User: The target is AseR, an HTH-type transcriptional repressor from Clostridia: MEQYYEVLKTLSDESRFKIITILLKQDLCVGGLAKQLDISKPAVSQHLQTLRKMGLVTGEKRGYFTHYIVNRALLTQVGEKLIEIASKQPDQGCLREKTGECSCQCQCTSNK

The starting design is a 63-residue minibinder: PKKKLKKIVKKLLSIANDVFDEAIAEKNAGDDDDDDDDDDIDRAIDFLSSFIDALEALLEKLN

The predicted pose of the binder on its target:
């Protein structure tokens, strides 16, 4: 099963997407997120559990409260994968029209 | 399959555009250049811009 698909599916919820964008700005606990999103703390906690299960966030216990940190490496990997899929040439092969850089690499792969 | 991915991408684009517009509005409405918060919102805007671009490229391929 492709990891990027599951990440996209998990992020395709308005509340979960907003949680990720808020945590990119600052580390918050459940209470802070609930206040910013104007939703209940149990709803935020459920969303965070789903995100943590996917590896998108990690919880760090700071005294009484758990602060959540976004897994930026995973987000970067998903973004790179999306660009790769969008750029990947399925049938047509590499064309030289764009830049000279592509011709060097395609020459090495196309003969083998 | 491909149709399910297209639905997810379209929903993500809708949400990402809404959040991007809010982040831009927050930056424009906030303090001009003095607070550390500007660096964090700039990082969020940068991520959103790159993510939206990637989603749009993928959606075009799925169309």
């Amino acid at each position: 099963m492709e990891q990027y698909y599951e990440v996209l599916k998990t992020l395709s919820d308005e509340s979960r997407f907003k949680i990720i964008t808020i945590l990119l700005k600052q580390d918050l606990c459940v209470g802070g997120l609930a206040k910013q999103l104007d939703i209940s703390k149990p709803a935020v906690s459920q969303h965070l559990q789903t995100l943590r299960k996917m590896g998108l966030v990690t919880g760090e216990k700071r005294g009484y409260f758990t602060h959540y940190i976004v897994n930026r490496a995973l987000l970067t990997q998903v973004g790179e994968k999306l660009i790769e899929i969008a750029s990947k040439q399925p049938d047509q092969g590499c064309l030289r029209e764009k830049t000279g850089e592509c011709s060097c690499q395609c020459q090495c792969t196309s003969n083998k | 399959p491909k149709k399910k991915l297209k639905k997810i991408v379209k929903k993500l684009l809708s949400i990402a555009n809404d959040v991007f517009d809010e982040a831009i509005a927050e930056k424009n409405a906030g303090d001009d250049d003095d607070d550390d918060d500007d660096d964090d919102i700039d990082r969020a805007i940068d991520f959103l811009s790159s993510f939206i671009d990637a989603l749009e490229a993928l959606l075009e391929k799925l169309n």

How does it sit?

Model: Two binder helices lie against a mostly helical, largely hydrophobic target surface, and binder Glu26 forms a salt bridge with target Lys25. All structures and binding outcomes here are predicted, not measured. Each variant is compared with the reference, the best design so far.

User: Does binder Leu12 to Ala undermine predicted binding?

Model: Yes, severely. Leu12, in the first helix, nestles among target Leu8, Leu11, Ser12 and Phe17. Alanine probably leaves a cavity, and no reliable pose emerges.

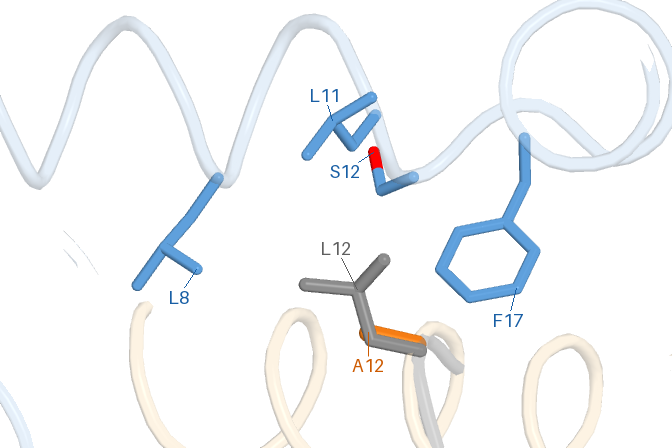
Leu12 to Ala overlaid on the reference pose, old side chain gray, new orange, and target Leu8, Leu11, Ser12 and Phe17 blue. Dashes in these pictures mark polar contacts in a single prediction; some don't hold up in repeat predictions, and the text doesn't count them.

User: Is Ala16 to Trp expected to keep, gain or lose binding?

Model: Likely to lose it. Binder Ala16 rests against target Phe17, perhaps too closely to allow an indole ring. The variant cannot be placed confidently.

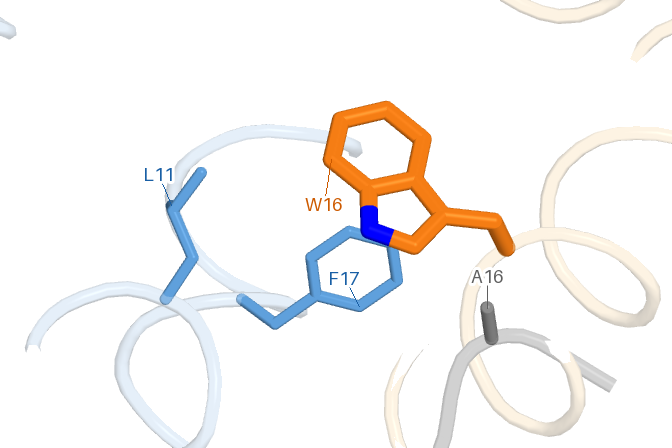
Ala16 to Trp, with target Leu11 and Phe17.

User: Can Leu55 to Ala with Lys61 to Glu be considered beneficial?

Model: No, the pair is predicted to be highly detrimental. In the second helix, Leu55 grazes target Leu8 and Leu82, while Lys61 meets target Ala86. No dependable pose remains, and either lost bulk or reversed charge could be responsible.

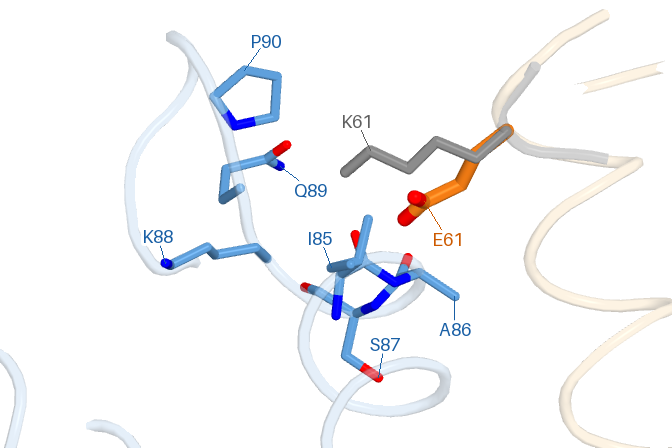
Lys61 to Glu overlaid on the reference pose, with target Ile85 through Pro90.

User: Could Asp40 to Thr boost binding?

Model: No, predicted binding stays about level. Both side chains lean on target Lys25, suggesting the negative charge is dispensable. Asp40 stays.

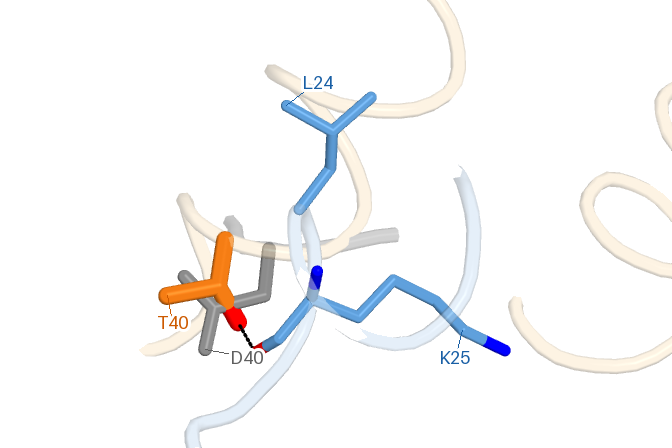
Asp40 to Thr, with target Leu24 and Lys25.

User: Does Ile8 to Tyr undermine the reference?

Model: No, it is predicted to keep pace. Binder Ile8 touches target Tyr5, Leu8 and Lys9. Tyrosine trades Leu8 for contact and a backbone hydrogen bond with target Ser12, apparently an even exchange. Ile8 stays.

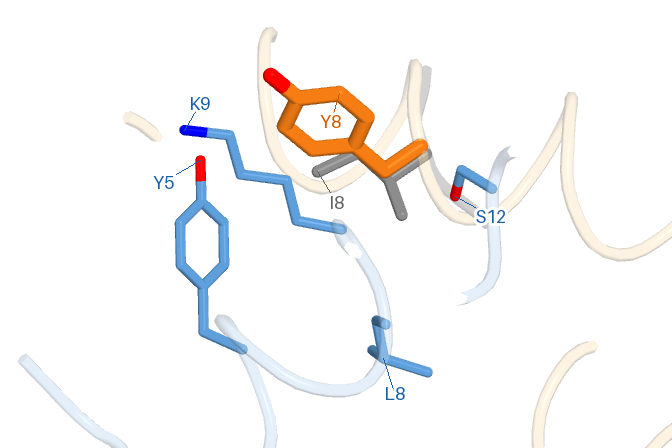
Ile8 to Tyr, with target Tyr5, Leu8, Lys9 and Ser12.

User: Should Leu5 to Phe with Leu48 to Lys keep, gain or lose binding?

Model: A loss is expected. Binder Leu5 contacts target Tyr5, and Leu48 covers target Phe17 and Thr21, but the variant's placement is uncertain. Burying lysine's charge may be costly, though neither replacement is tested alone.

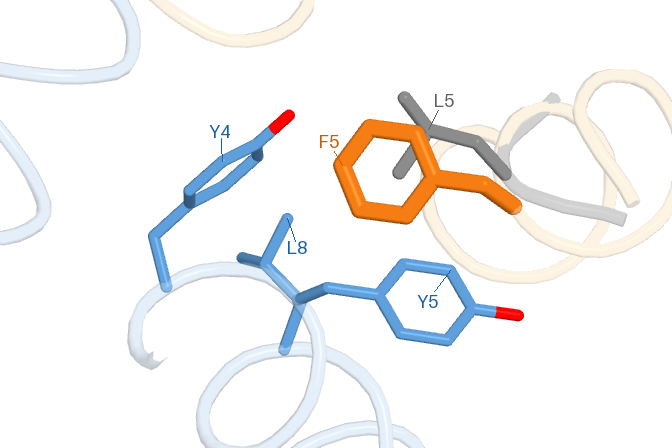
Leu5 to Phe overlaid on the reference pose, with target Tyr4, Tyr5 and Leu8.

User: Is Ala44 to Val beneficial for engaging the target?

Model: Yes, it is predicted to be. Binder Ala44 reaches only target Lys25. Valine adds target Leu24, plausibly filling spare room beside the second helix. This variant becomes the reference.

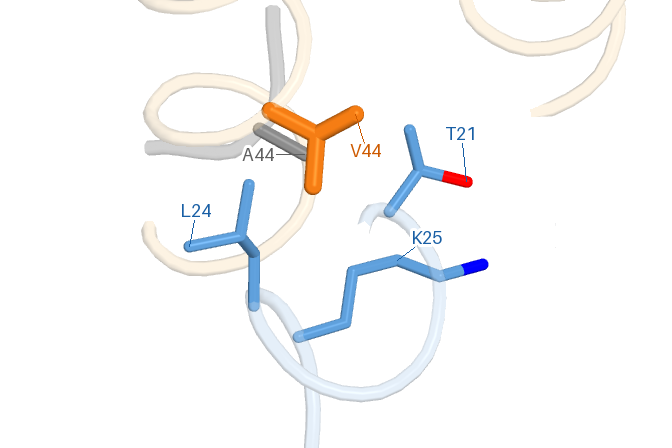
Ala44 to Val, with target Thr21, Leu24 and Lys25.

User: Could Asp40 to Ala with Phe47 to Trp boost binding?

Model: Yes, a boost is predicted. Position 40 still touches target Lys25. Tryptophan keeps phenylalanine's contacts with target Leu24 and Leu75 and adds Phe17, while binder Leu55 settles against target Leu82. The broader ring may help, but its share is not isolated. Both replacements carry forward.

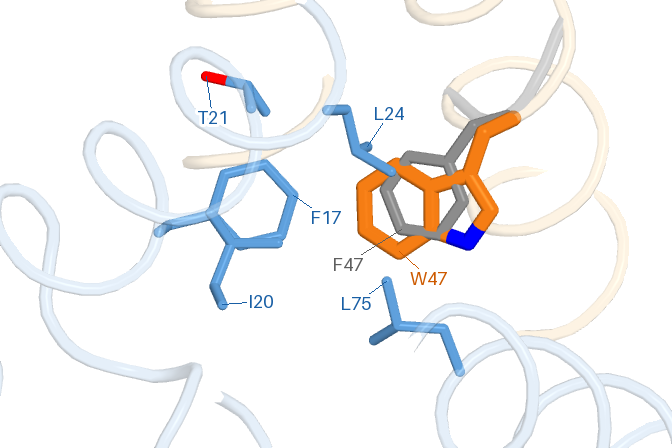
Phe47 to Trp, with target Phe17, Ile20, Thr21, Leu24 and Leu75.

User: Does Ala16 to Ile undermine what the reference does well?

Model: Yes, modelled binding weakens. Isoleucine still meets target Phe17, binder Phe51 gains target Leu11, and binder Lys61 hydrogen-bonds to the backbone of target Ile85. These contacts do not explain the decline, though crowding might.

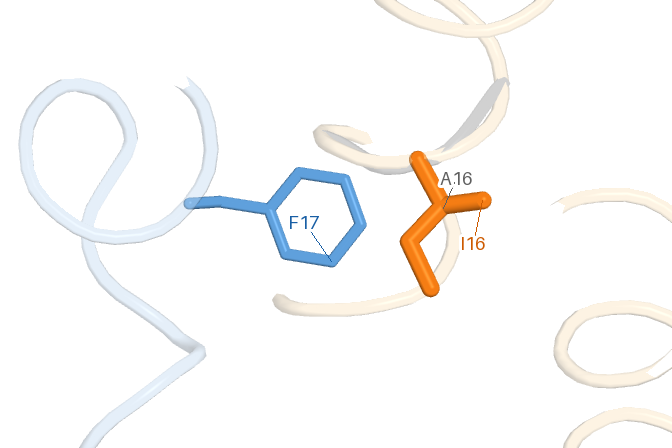
Ala16 to Ile, with target Phe17.

User: Would Ala16 to Leu keep, gain or lose binding?

Model: It is expected to lose a great deal. Alanine's fit against target Phe17 gives way to an unresolved pose. With tryptophan and isoleucine also unfavorable, space here seems tight.

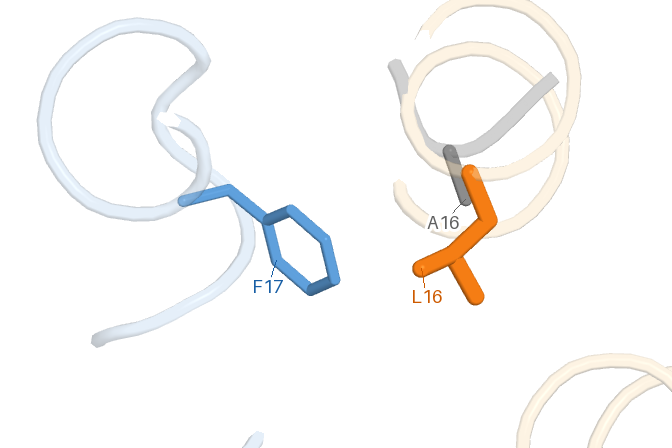
Ala16 to Leu, with target Phe17.

User: Can Ala40 to Gln with Ala57 to Ile be called beneficial?

Model: No, the predicted effect is strongly detrimental. Isoleucine presses on target Ala86, which Ala57 only brushes, but Gln40 loses target Lys25 and finds no lasting partner. Binder Leu55 also leaves target Leu82. Either replacement might unsettle the second helix.

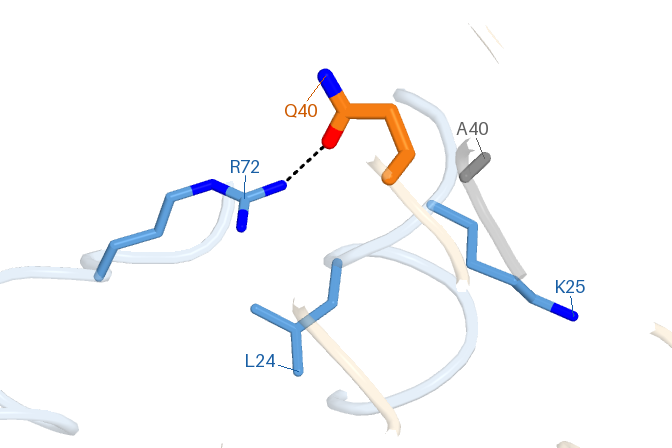
Ala40 to Gln, with target Leu24, Lys25 and Arg72.

User: Could Lys11 to Arg with Leu58 to Asp strengthen binding?

Model: No, computed binding drops sharply. Binder Lys11 touches target Ser12 and hydrogen-bonds to its backbone, while Leu58 lies against target Ile85. The variant has no trustworthy pose. A carboxylate facing isoleucine is a plausible cause, but arginine could contribute.

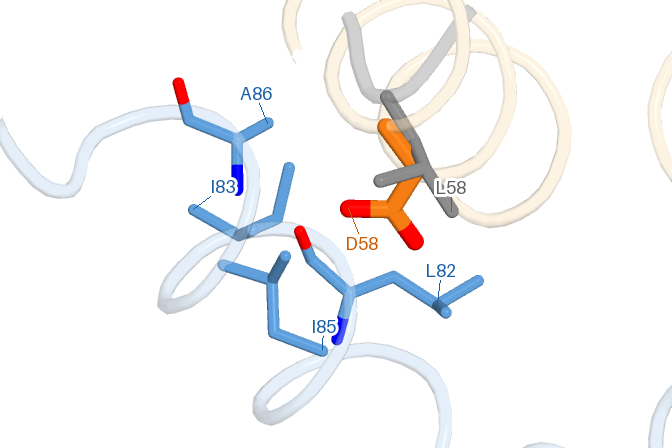
Leu58 to Asp overlaid on the reference pose, with target Leu82, Ile83, Ile85 and Ala86.

User: Does Val44 to Leu undermine the reference?

Model: No, it keeps pace in the predictions. Leucine retains target Leu24 and Lys25 and adds Thr21, yet valine apparently fills the space well enough. Val44 stays.

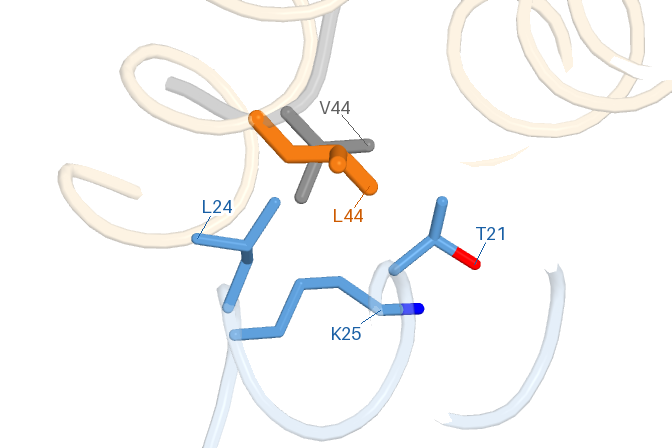
Val44 to Leu, with target Thr21, Leu24 and Lys25.

User: Is Pro1 to Ser expected to keep, gain or lose binding?

Model: Likely to gain it. Neither residue, in the binder's terminal loop, contacts the target consistently. Elsewhere, binder Arg43 gains hydrogen bonds to the backbone of target Leu24 and Lys25, and Val44 reaches target Thr21. How serine would cause this is unclear. Ser1 carries forward.

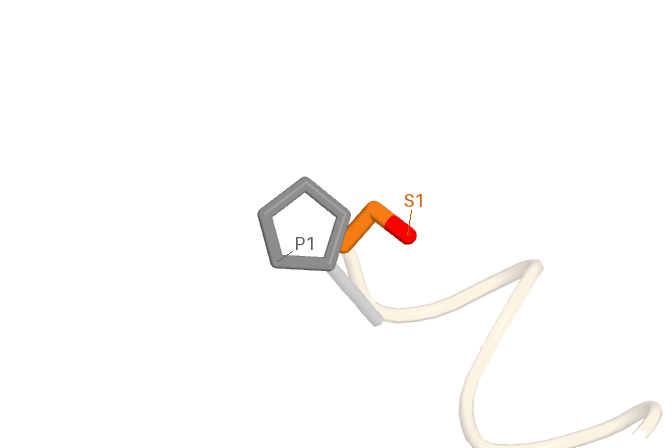
Pro1 to Ser, with no target residue close enough to draw.

User: Is Ile8 to Thr beneficial?

Model: No, it is predicted to be detrimental. The smaller, polar threonine keeps target Leu8 but drops Tyr5 and Lys9, and binder Leu58 loses target Ile85. Since tyrosine is tolerated here, bulk probably matters.

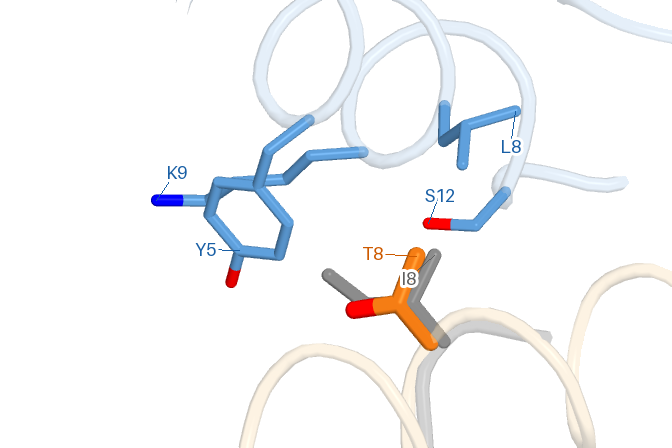
Ile8 to Thr, with target Tyr5, Leu8, Lys9 and Ser12.

User: Could Lys61 to Phe boost binding?

Model: No, modelled binding stays roughly level. Lysine touches target Ala86 and hydrogen-bonds to the backbone of target Lys88. Phenylalanine loses that bond but lies against target Ile85, Ala86 and Lys88, which may compensate. Lys61 stays.

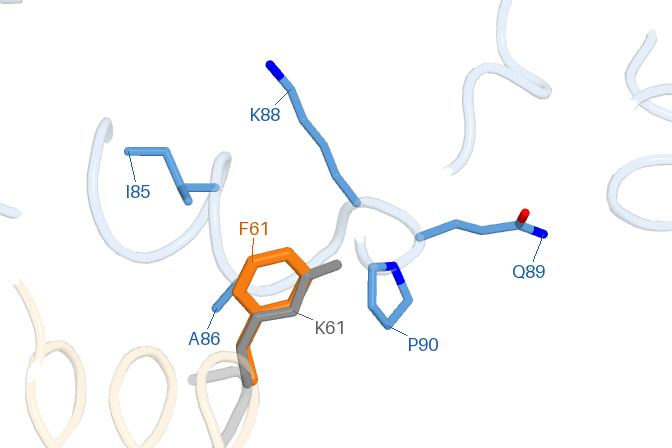
Lys61 to Phe, with target Ile85, Ala86, Lys88, Gln89 and Pro90.

User: Which design is best overall?

Model: The one combining Pro1 to Ser, Asp40 to Ala, Ala44 to Val and Phe47 to Trp. It is predicted to bind far better than the start, with a confidently modelled interface: SKKKLKKIVKKLLSIANDVFDEAIAEKNAGDDDDDDDDDAIDRVIDWLSSFIDALEALLEKLN

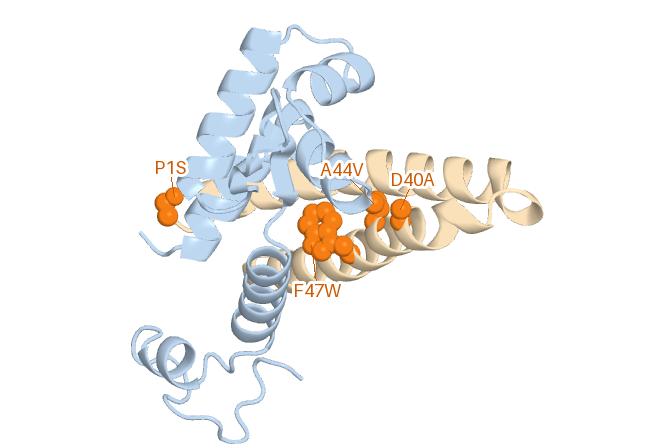
The final complex, target pale blue and binder pale orange, with side chains that differ from the start as orange spheres.

User: What does this target want from a binder?

Model: The predictions favor a hydrophobic cluster around target Phe17, formed by binder Leu12, Ile15, Ala16, Val19, Trp47, Leu48 and Phe51. Position 12 needs bulk, while 16 does best as alanine. Flanking this, they favor isoleucine or tyrosine at 8, against target Tyr5 and Lys9, and valine or leucine at 44, against target Leu24 and Lys25. Ala40 and Trp47 help as a pair, Ser1 helps for unclear reasons, and 61 accepts lysine or phenylalanine.

They disfavor large residues at 16 and small ones at 8 or 12. More tentatively, because the evidence comes from paired replacements, they disfavor charges at 48 or 58 and trimming Leu55 beside target Leu82.